Biochemist: The target is a bacterial HTH deoR-type domain-containing protein.

Target sequence: MTYHERKEKEKHLLYLIEQKRLCSLEKVANDYECSIRTIKRMLENLRNEGKTIVYCRKSNKYLLEK

Starting nanobody: QVQLVETGGGLVQPGGSLRLSCTASGFTFSNYMMNWVRQAPGKGLEWLSSISSYDGLPLYADSVKGRFTISRDNAKNTLYLQMNSLQPDDTAVYFCAKGFLYPGFVGAPYWGQGTQVTVSS

Modelled complex:
């Protein structure tokens, strides 16, 4: 996976979080044709860019907090 | 072996509607993100819409949001694009594409032959 391709997938991943639609890392890994480990790395990259991403157990979703 | 066949294009007047279909074969359709893109005369490819495999989450480019609706029927291996309020600048060849697509995408994902949409009075 190229750097540019990963950055675009990270943008899409952030959009899913903003829309409150990210609940399964396995299923989004399938859509991105990558491993769950790669999705977790993308989440870490977003956090390093200043995004406060938390997993909410009550809703079973990844959420963006400000 | 992957085949995507777009149909439903044609000539329509401004303000009109068309529904495009894309029939897929050679892969497990329900497992993949699917997309619509278009190419206007003399221009590059423009991503229009994507639909997730796991929850049917649609995404739209700003240029078509509110006018176009992407949907899929996994039982029929078919992707749809309902296009309403068509304008002359929607004139293009429309393609469906398999897999993750992004603006300014590079490479050659699997896509069909395309279907021509012409919006003219």
């Amino acid at each position: 996976m190229t750097y540019h391709e990963r950055k675009e997938k990270e943008k899409h991943l952030l959009y899913l979080i903003e829309q409150k639609r990210l609940c399964s890392l396995e299923k989004v890994a399938n859509d991105y044709e990558c491993s769950i480990r790669t999705i977790k790395r993308m989440l870490e990259n977003l956090r390093n860019e200043g995004k406060t991403i938390v997993y909410c157990r009550k809703s079973n979703k990844y959420l963006l907090e400000k | 072996q992957v085949q995507l066949v777009e149909t439903g294009g044609g000539l329509v007047q401004p303000g009109g509607s068309l529904r495009l279909s894309c029939t897929a074969s050679g892969f497990t359709f329900s497992n993949y993100m699917m997309n619509w893109v278009r190419q206007a005369p003399g221009k590059g490819l423009e991503w229009l819409s994507s639909i997730s495999s796991y929850d049917g989450l649609p995404l739209y480019a700003d240029s078509v949001k509110g006018r176009f609706t992407i949907s899929r029927d996994n039982a029929k291996n078919t992707l749809y694009l309902q296009m309403n309020s068509l304008q002359p600048d929607d004139t293009a060849v429309y393609f469906c594409a398999k897999g993750f697509l992004y603006p300014g995408f590079v490479g050659a994902p699997y896509w069909g032959q395309g279907t021509q949409v012409t919006v003219s009075s």

Structural biologist: Every structure here, and every gain, loss or neutral effect, is a computational estimate rather than a measurement.

Biochemist: Numbering each chain sequentially, what do the nanobody changes M33→R, Y54→L and F100→R do?

Structural biologist: The mutant ranks far lower than the start. Originally, M33 in CDR1 rests against target D31, Y54 in CDR2 meets target R21, K27 and V28, and F100 in CDR3 lies against target E8, K9, H12 and Y32. The mutant cannot be placed reliably. Losing two aromatic rings may be responsible, but the three effects can't be separated.

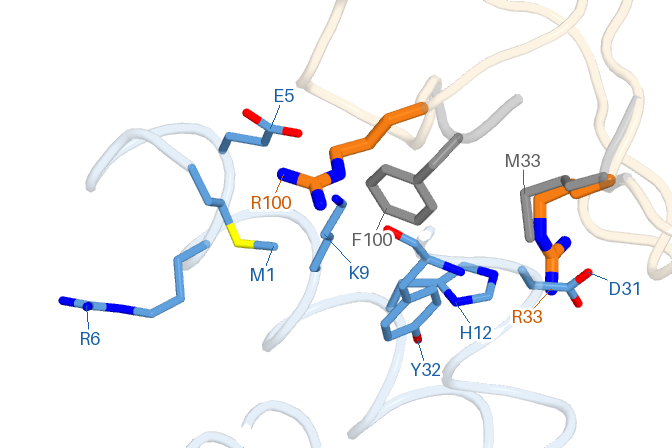
F100→R and M33→R overlaid on the earlier pose, with old side chains gray, new ones orange and target residues, including K9, H12, D31 and Y32, blue. Dashes in these pictures mark polar contacts in a single prediction; the text counts only contacts that most of the models share.

Biochemist: What about D55→Y, L59→A and G99→E?

Structural biologist: Predicted affinity decreases sharply. In the starting CDR2, D55 forms a salt bridge with target R21 and L59 covers target H12 and Y15, while G99 in CDR3 grazes target E33. No trustworthy complex emerges, so I can only infer that alanine covers too little surface or that the new glutamate repels E33.

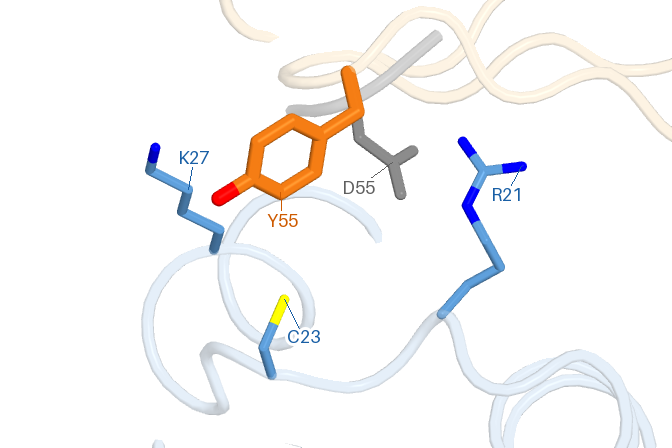
D55→Y overlaid on the earlier pose, near target R21, C23 and K27.

Biochemist: And F100→D alone?

Structural biologist: It is predicted to be strongly deleterious. The ring that spans target E8, K9, H12 and Y32 becomes a short carboxylate, and the binding mode becomes uncertain. That patch probably needs a broad, nonpolar partner despite its charged residues.

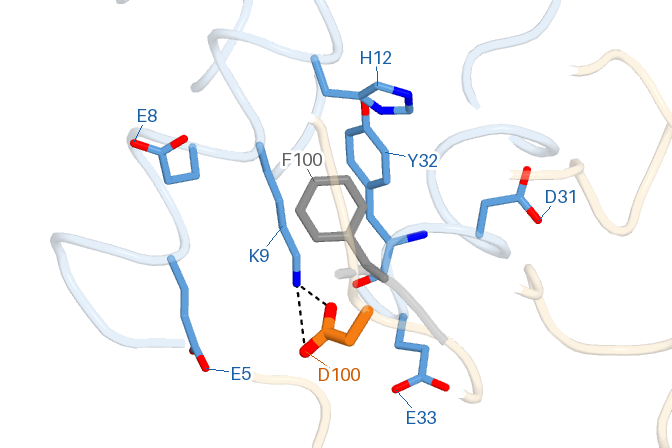
F100→D with target E8, K9, H12 and Y32.

Biochemist: How do Y102→F and G107→S fare?

Structural biologist: This mutant ranks higher and becomes the best design so far. Both changes are in CDR3. Phenylalanine touches target H4, E5 and E8 just as tyrosine does, so the hydroxyl seems dispensable. Position 107 has no consistent contact before or after, leaving the gain unexplained.

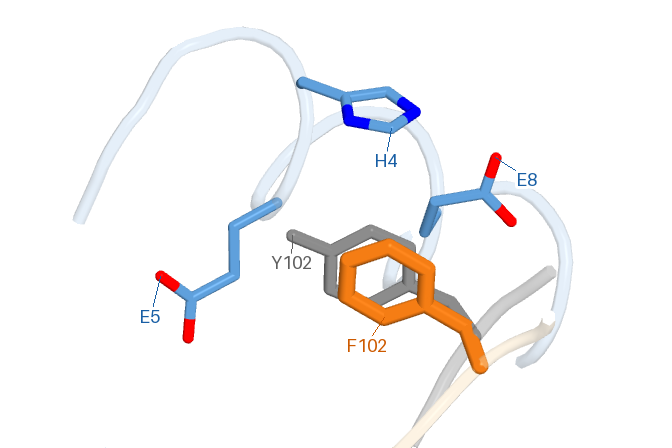
Y102→F beside target H4, E5 and E8.

Biochemist: On that background, what happens with S52→K and S53→K?

Structural biologist: They are predicted to weaken binding greatly. These CDR2 serines sit by target D31, with S53 hydrogen bonding through both backbone and side chain. Lysines might seem natural partners for an aspartate, but the mutant has no dependable placement, perhaps because there is too little room for them.

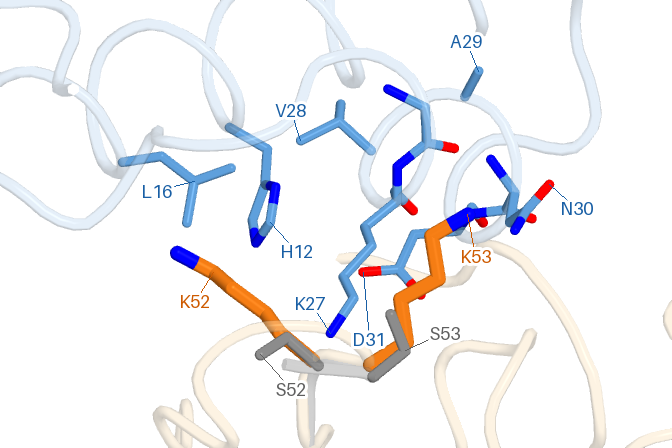
S52→K and S53→K overlaid on the earlier pose, near target K27, V28 and D31.

Biochemist: What do S53→G, P103→R and P109→S do together?

Structural biologist: They are predicted to be neutral and aren't kept. Glycine retains the backbone hydrogen bond to target D31, while CDR3 positions 103 and 109 make no lasting contact in either form. Nearby contacts trade places: binder F102 leaves target H4 and E8 for H12, and binder F105 picks up target H4 and E5.

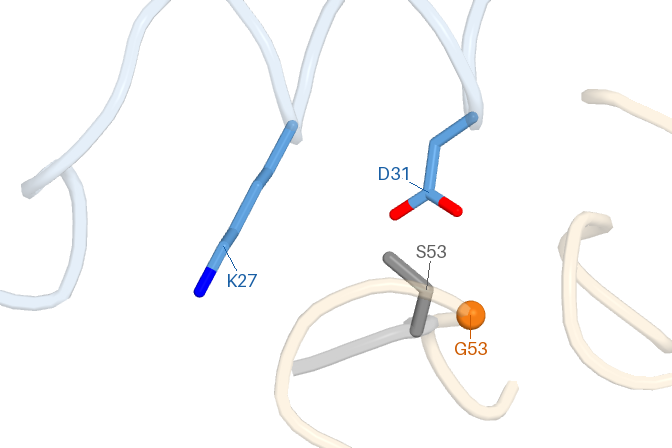
S53→G with target K27 and D31.

Biochemist: And S53→G and P109→S with L101→A?

Structural biologist: Predicted affinity increases greatly, and all three carry forward. G53 keeps its backbone bond to target D31, and S109 now hydrogen bonds to target E33. Binder Y32, Y54 and F102 gain contacts with target N30, C23 and K11, respectively, though a few others disappear. Comparison with the previous mutant points toward L101→A, but it isn't isolated. Neither residue at 101 steadily touches the target, so any effect may come through CDR3's shape.

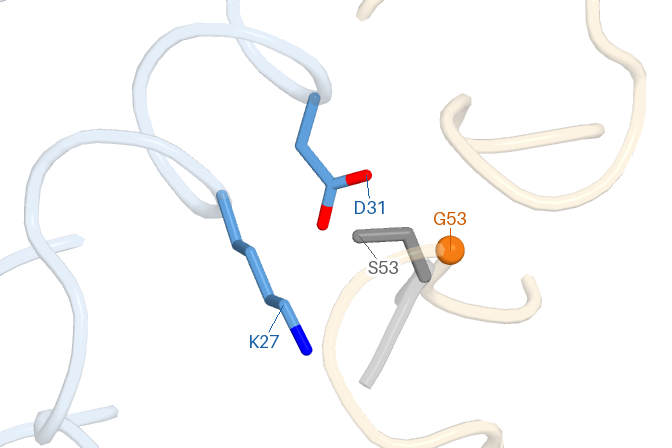
S53→G in this combination, beside target K27 and D31.

Biochemist: What does P103→R do by itself now?

Structural biologist: It is predicted to be beneficial and joins the best design so far. Proline only brushes target E8, and arginine only brushes target Y15. Such faint contacts don't explain the improvement.

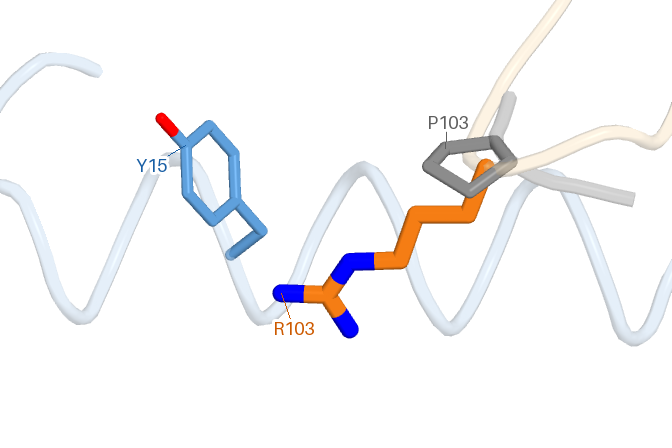
P103→R near target Y15.

Biochemist: How about F100→V?

Structural biologist: That ranks much lower. Valine still reaches target K9 and Y32 but loses E8 and H12, and binder Y54 and S107 also give up some packing. Being hydrophobic apparently isn't enough here without the reach of the ring.

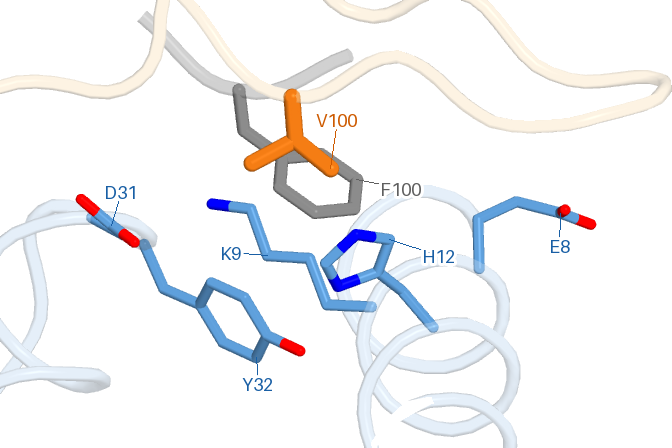
F100→V with target E8, K9, H12 and Y32.

Biochemist: What comes of F102→Q with S107→K?

Structural biologist: The pair is predicted to weaken binding. In the best design so far, F102 lies against target K11, H12 and Y15, and S107 hydrogen bonds to target E5. Glutamine swaps that packing for hydrogen bonds to target E8, while lysine touches E5 without the bond. The new polar contacts seem not to repay those losses.

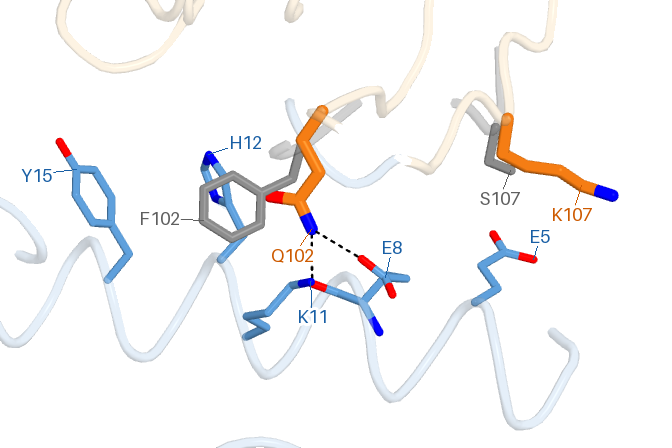
F102→Q and S107→K with target E5, E8, K11, H12 and Y15.

Biochemist: And F100→V combined with S109→H?

Structural biologist: Predicted affinity decreases steeply. Valine again misses target E8 and H12, and position 109 merely exchanges a marginal contact with target E33 for one with E5. Since F100→V is so costly alone, it probably accounts for most of this.

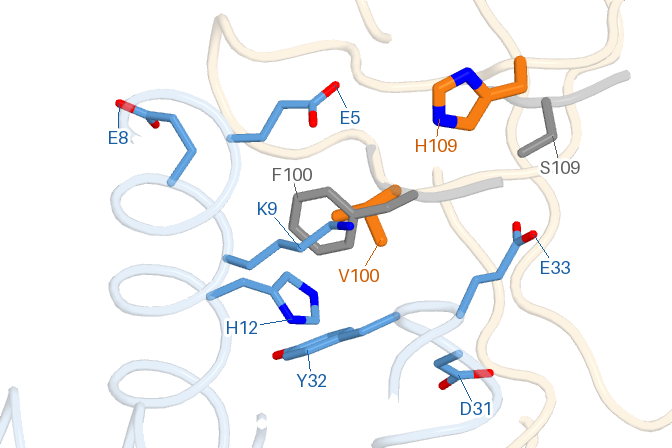
F100→V and S109→H with target E5, E8, H12, Y32 and E33.

Biochemist: Where does a mutant with G53→Y, D55→W and F102→E rank?

Structural biologist: Far lower. Tyrosine at 53 loses the backbone bond to target D31. Tryptophan at 55 replaces the salt bridge to target R21 with packing against H12 and L16. Glutamate at 102 gives up the ring's contacts and puts a negative charge close to target E8. Any of these could contribute.

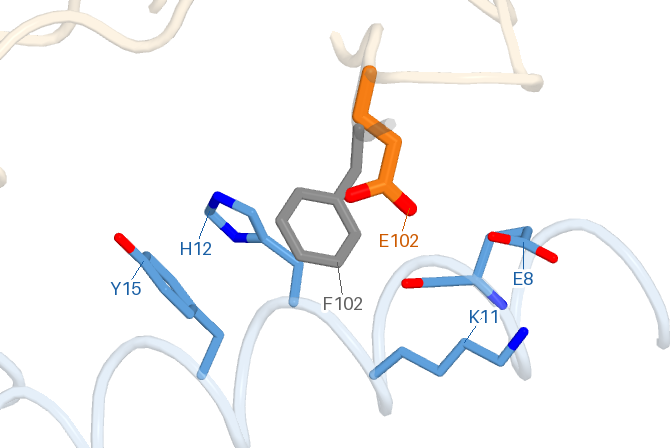
F102→E with target E8, K11, H12 and Y15.

Biochemist: What about K98→R, F100→E and S107→N?

Structural biologist: These CDR3 changes are predicted to be highly deleterious. Beforehand, K98 forms a salt bridge with target E33, F100 covers its usual patch, and S107 bonds to target E5. The mutant's contacts are too uncertain to read, though the result echoes the earlier acidic replacement of F100.

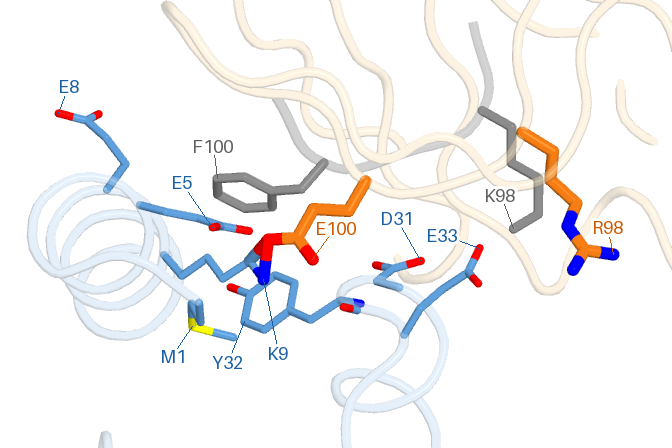
F100→E and K98→R with target E8, K9, Y32 and E33.

Biochemist: What is the effect of N31→E?

Structural biologist: Predicted affinity stays about the same, and asparagine is retained. Either residue at this CDR1 position just skims target N30 and D31, which may be why the charge is tolerated. Binder Y54 loses its contacts with target C23 and S24 but gains one with L16.

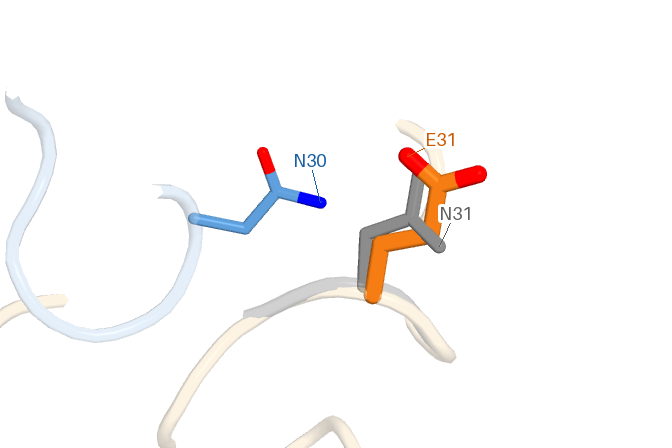
N31→E beside target N30.

Biochemist: And G99→R with F100→H?

Structural biologist: Together they are predicted to weaken binding severely. G99 lies at the edge of target D31 and E33, but offering those acids an arginine yields no convincing complex in this pairing. Arginine may crowd the loop, or the smaller, more polar histidine may be a poor substitute for phenylalanine.

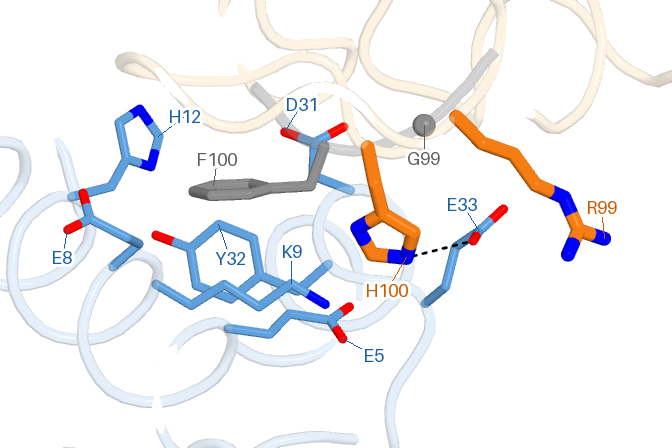
F100→H and G99→R with target H12, D31, Y32 and E33.

Biochemist: How does M33→N fare?

Structural biologist: It ranks much lower. Asparagine preserves both the backbone hydrogen bond and the packing with target D31, although neighboring binder Y32 loses touch with target E33. That hardly explains so large a drop. Methionine's longer, nonpolar side chain may help support the binding loops.

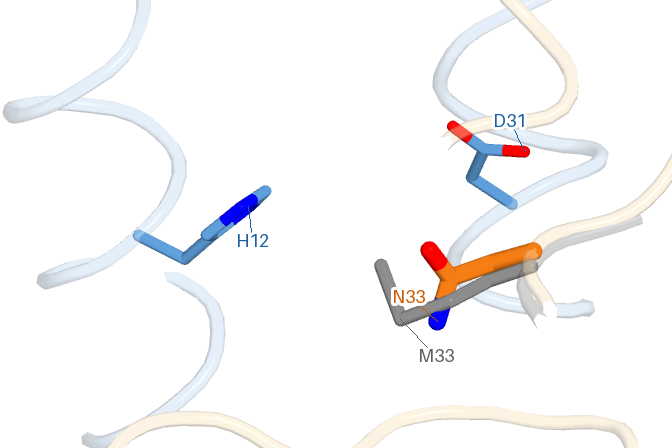
M33→N with target H12 and D31.

Biochemist: What happens with D55→Q?

Structural biologist: Predicted affinity increases, making this the best design so far. The salt bridge to target R21 gives way to glancing contacts with R21 and C23. Meanwhile, target D31 gains a hydrogen bond from the backbone of binder Y54 and loses one from binder S52. CDR2 may settle more favorably, and a salt bridge can be worth little once the cost of shedding water is paid.

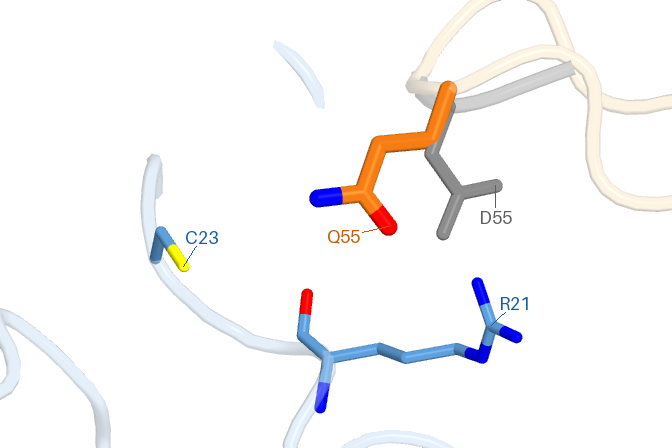
D55→Q near target R21 and C23.

Biochemist: What about the nanobody's Y32→A and Y54→N?

Structural biologist: They are predicted to be deleterious. Binder Y32 leans on target N30 and E33, whereas alanine scarcely reaches D31. Y54 hydrogen bonds to the target backbone at R21, C23 and S24 and lies against S24, K27 and V28. Asparagine keeps only the K27 contact. Both rings plausibly matter, though their shares are unknown.

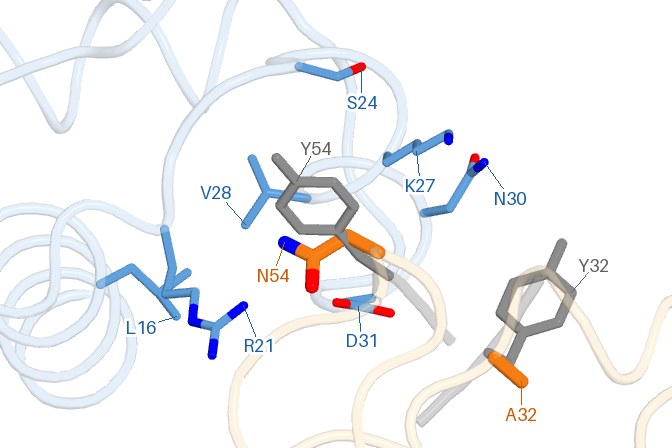
Y54→N and Y32→A with target R21, S24, K27, V28 and N30.

Biochemist: And Y54→G, Q55→D and F105→Y?

Structural biologist: The mutant ranks lower. Glycine loses Y54's network, leaving only light contact with target K27 and D31. Aspartate restores the salt bridge to target R21, and either ring at 105 in CDR3 covers target H4, E5 and E8. I suspect the missing Y54 ring, along with the reversal of a favorable change at 55.

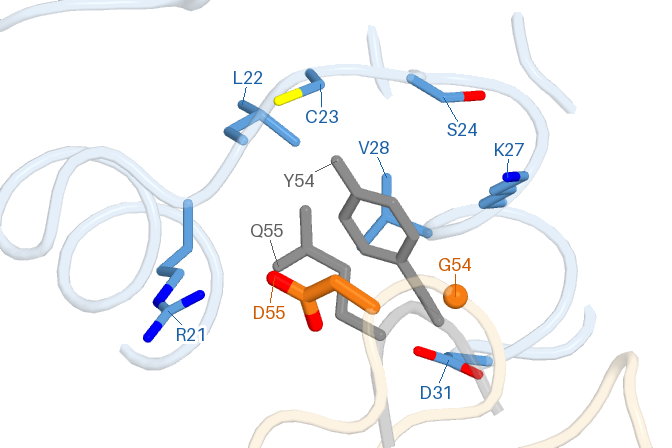
Y54→G and Q55→D with target R21, C23, S24, K27 and V28.

Biochemist: Which design ranks highest overall?

Structural biologist: The one carrying S53→G, D55→Q, L101→A, Y102→F, P103→R, G107→S and P109→S. It ranks far higher than the start, and its interface is predicted with confidence.

Its sequence is: QVQLVETGGGLVQPGGSLRLSCTASGFTFSNYMMNWVRQAPGKGLEWLSSISGYQGLPLYADSVKGRFTISRDNAKNTLYLQMNSLQPDDTAVYFCAKGFAFRGFVSASYWGQGTQVTVSS

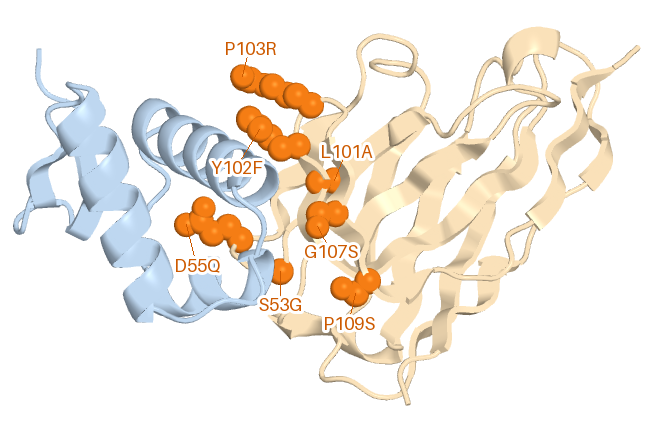
The whole complex, with the target pale blue, the nanobody pale orange and side chains that differ from the start as orange spheres.

Biochemist: So what does this target want from a binder?

Structural biologist: The predictions favor aromatic rings in CDR3 laid along the target's helical stretch from H4 to Y15. The clearest case is F100, against target E8, K9, H12 and Y32, since every mutant replacing it ranks far lower. F102 covers target K11, H12 and Y15, and F105 covers target H4, E5 and E8. Around them, a small hydroxyl side chain at 107 bonds to target E5, and a lysine at 98 pairs with target E33.

In the other loops, they favor tyrosine at 54, which combines packing with hydrogen bonds to the target's loop from R21 to S24, and tyrosine at 32 against target N30 and E33. Leucines at 57 and 59 cover target R21 and Y15. Target D31 is held by the binder's backbone at 33, 53 and 54, with methionine preferred at 33 and small residues at 52 and 53. Glutamine is favored over aspartate at 55, and arginine over proline at 103, although neither makes much contact.

The predictions argue against shrinking or charging position 100 and, less directly, against bulk at 52, 53 or 99 or an acid at 102 beside target E8. They also give little support to adding positive charges simply because target D31 and E33 are nearby.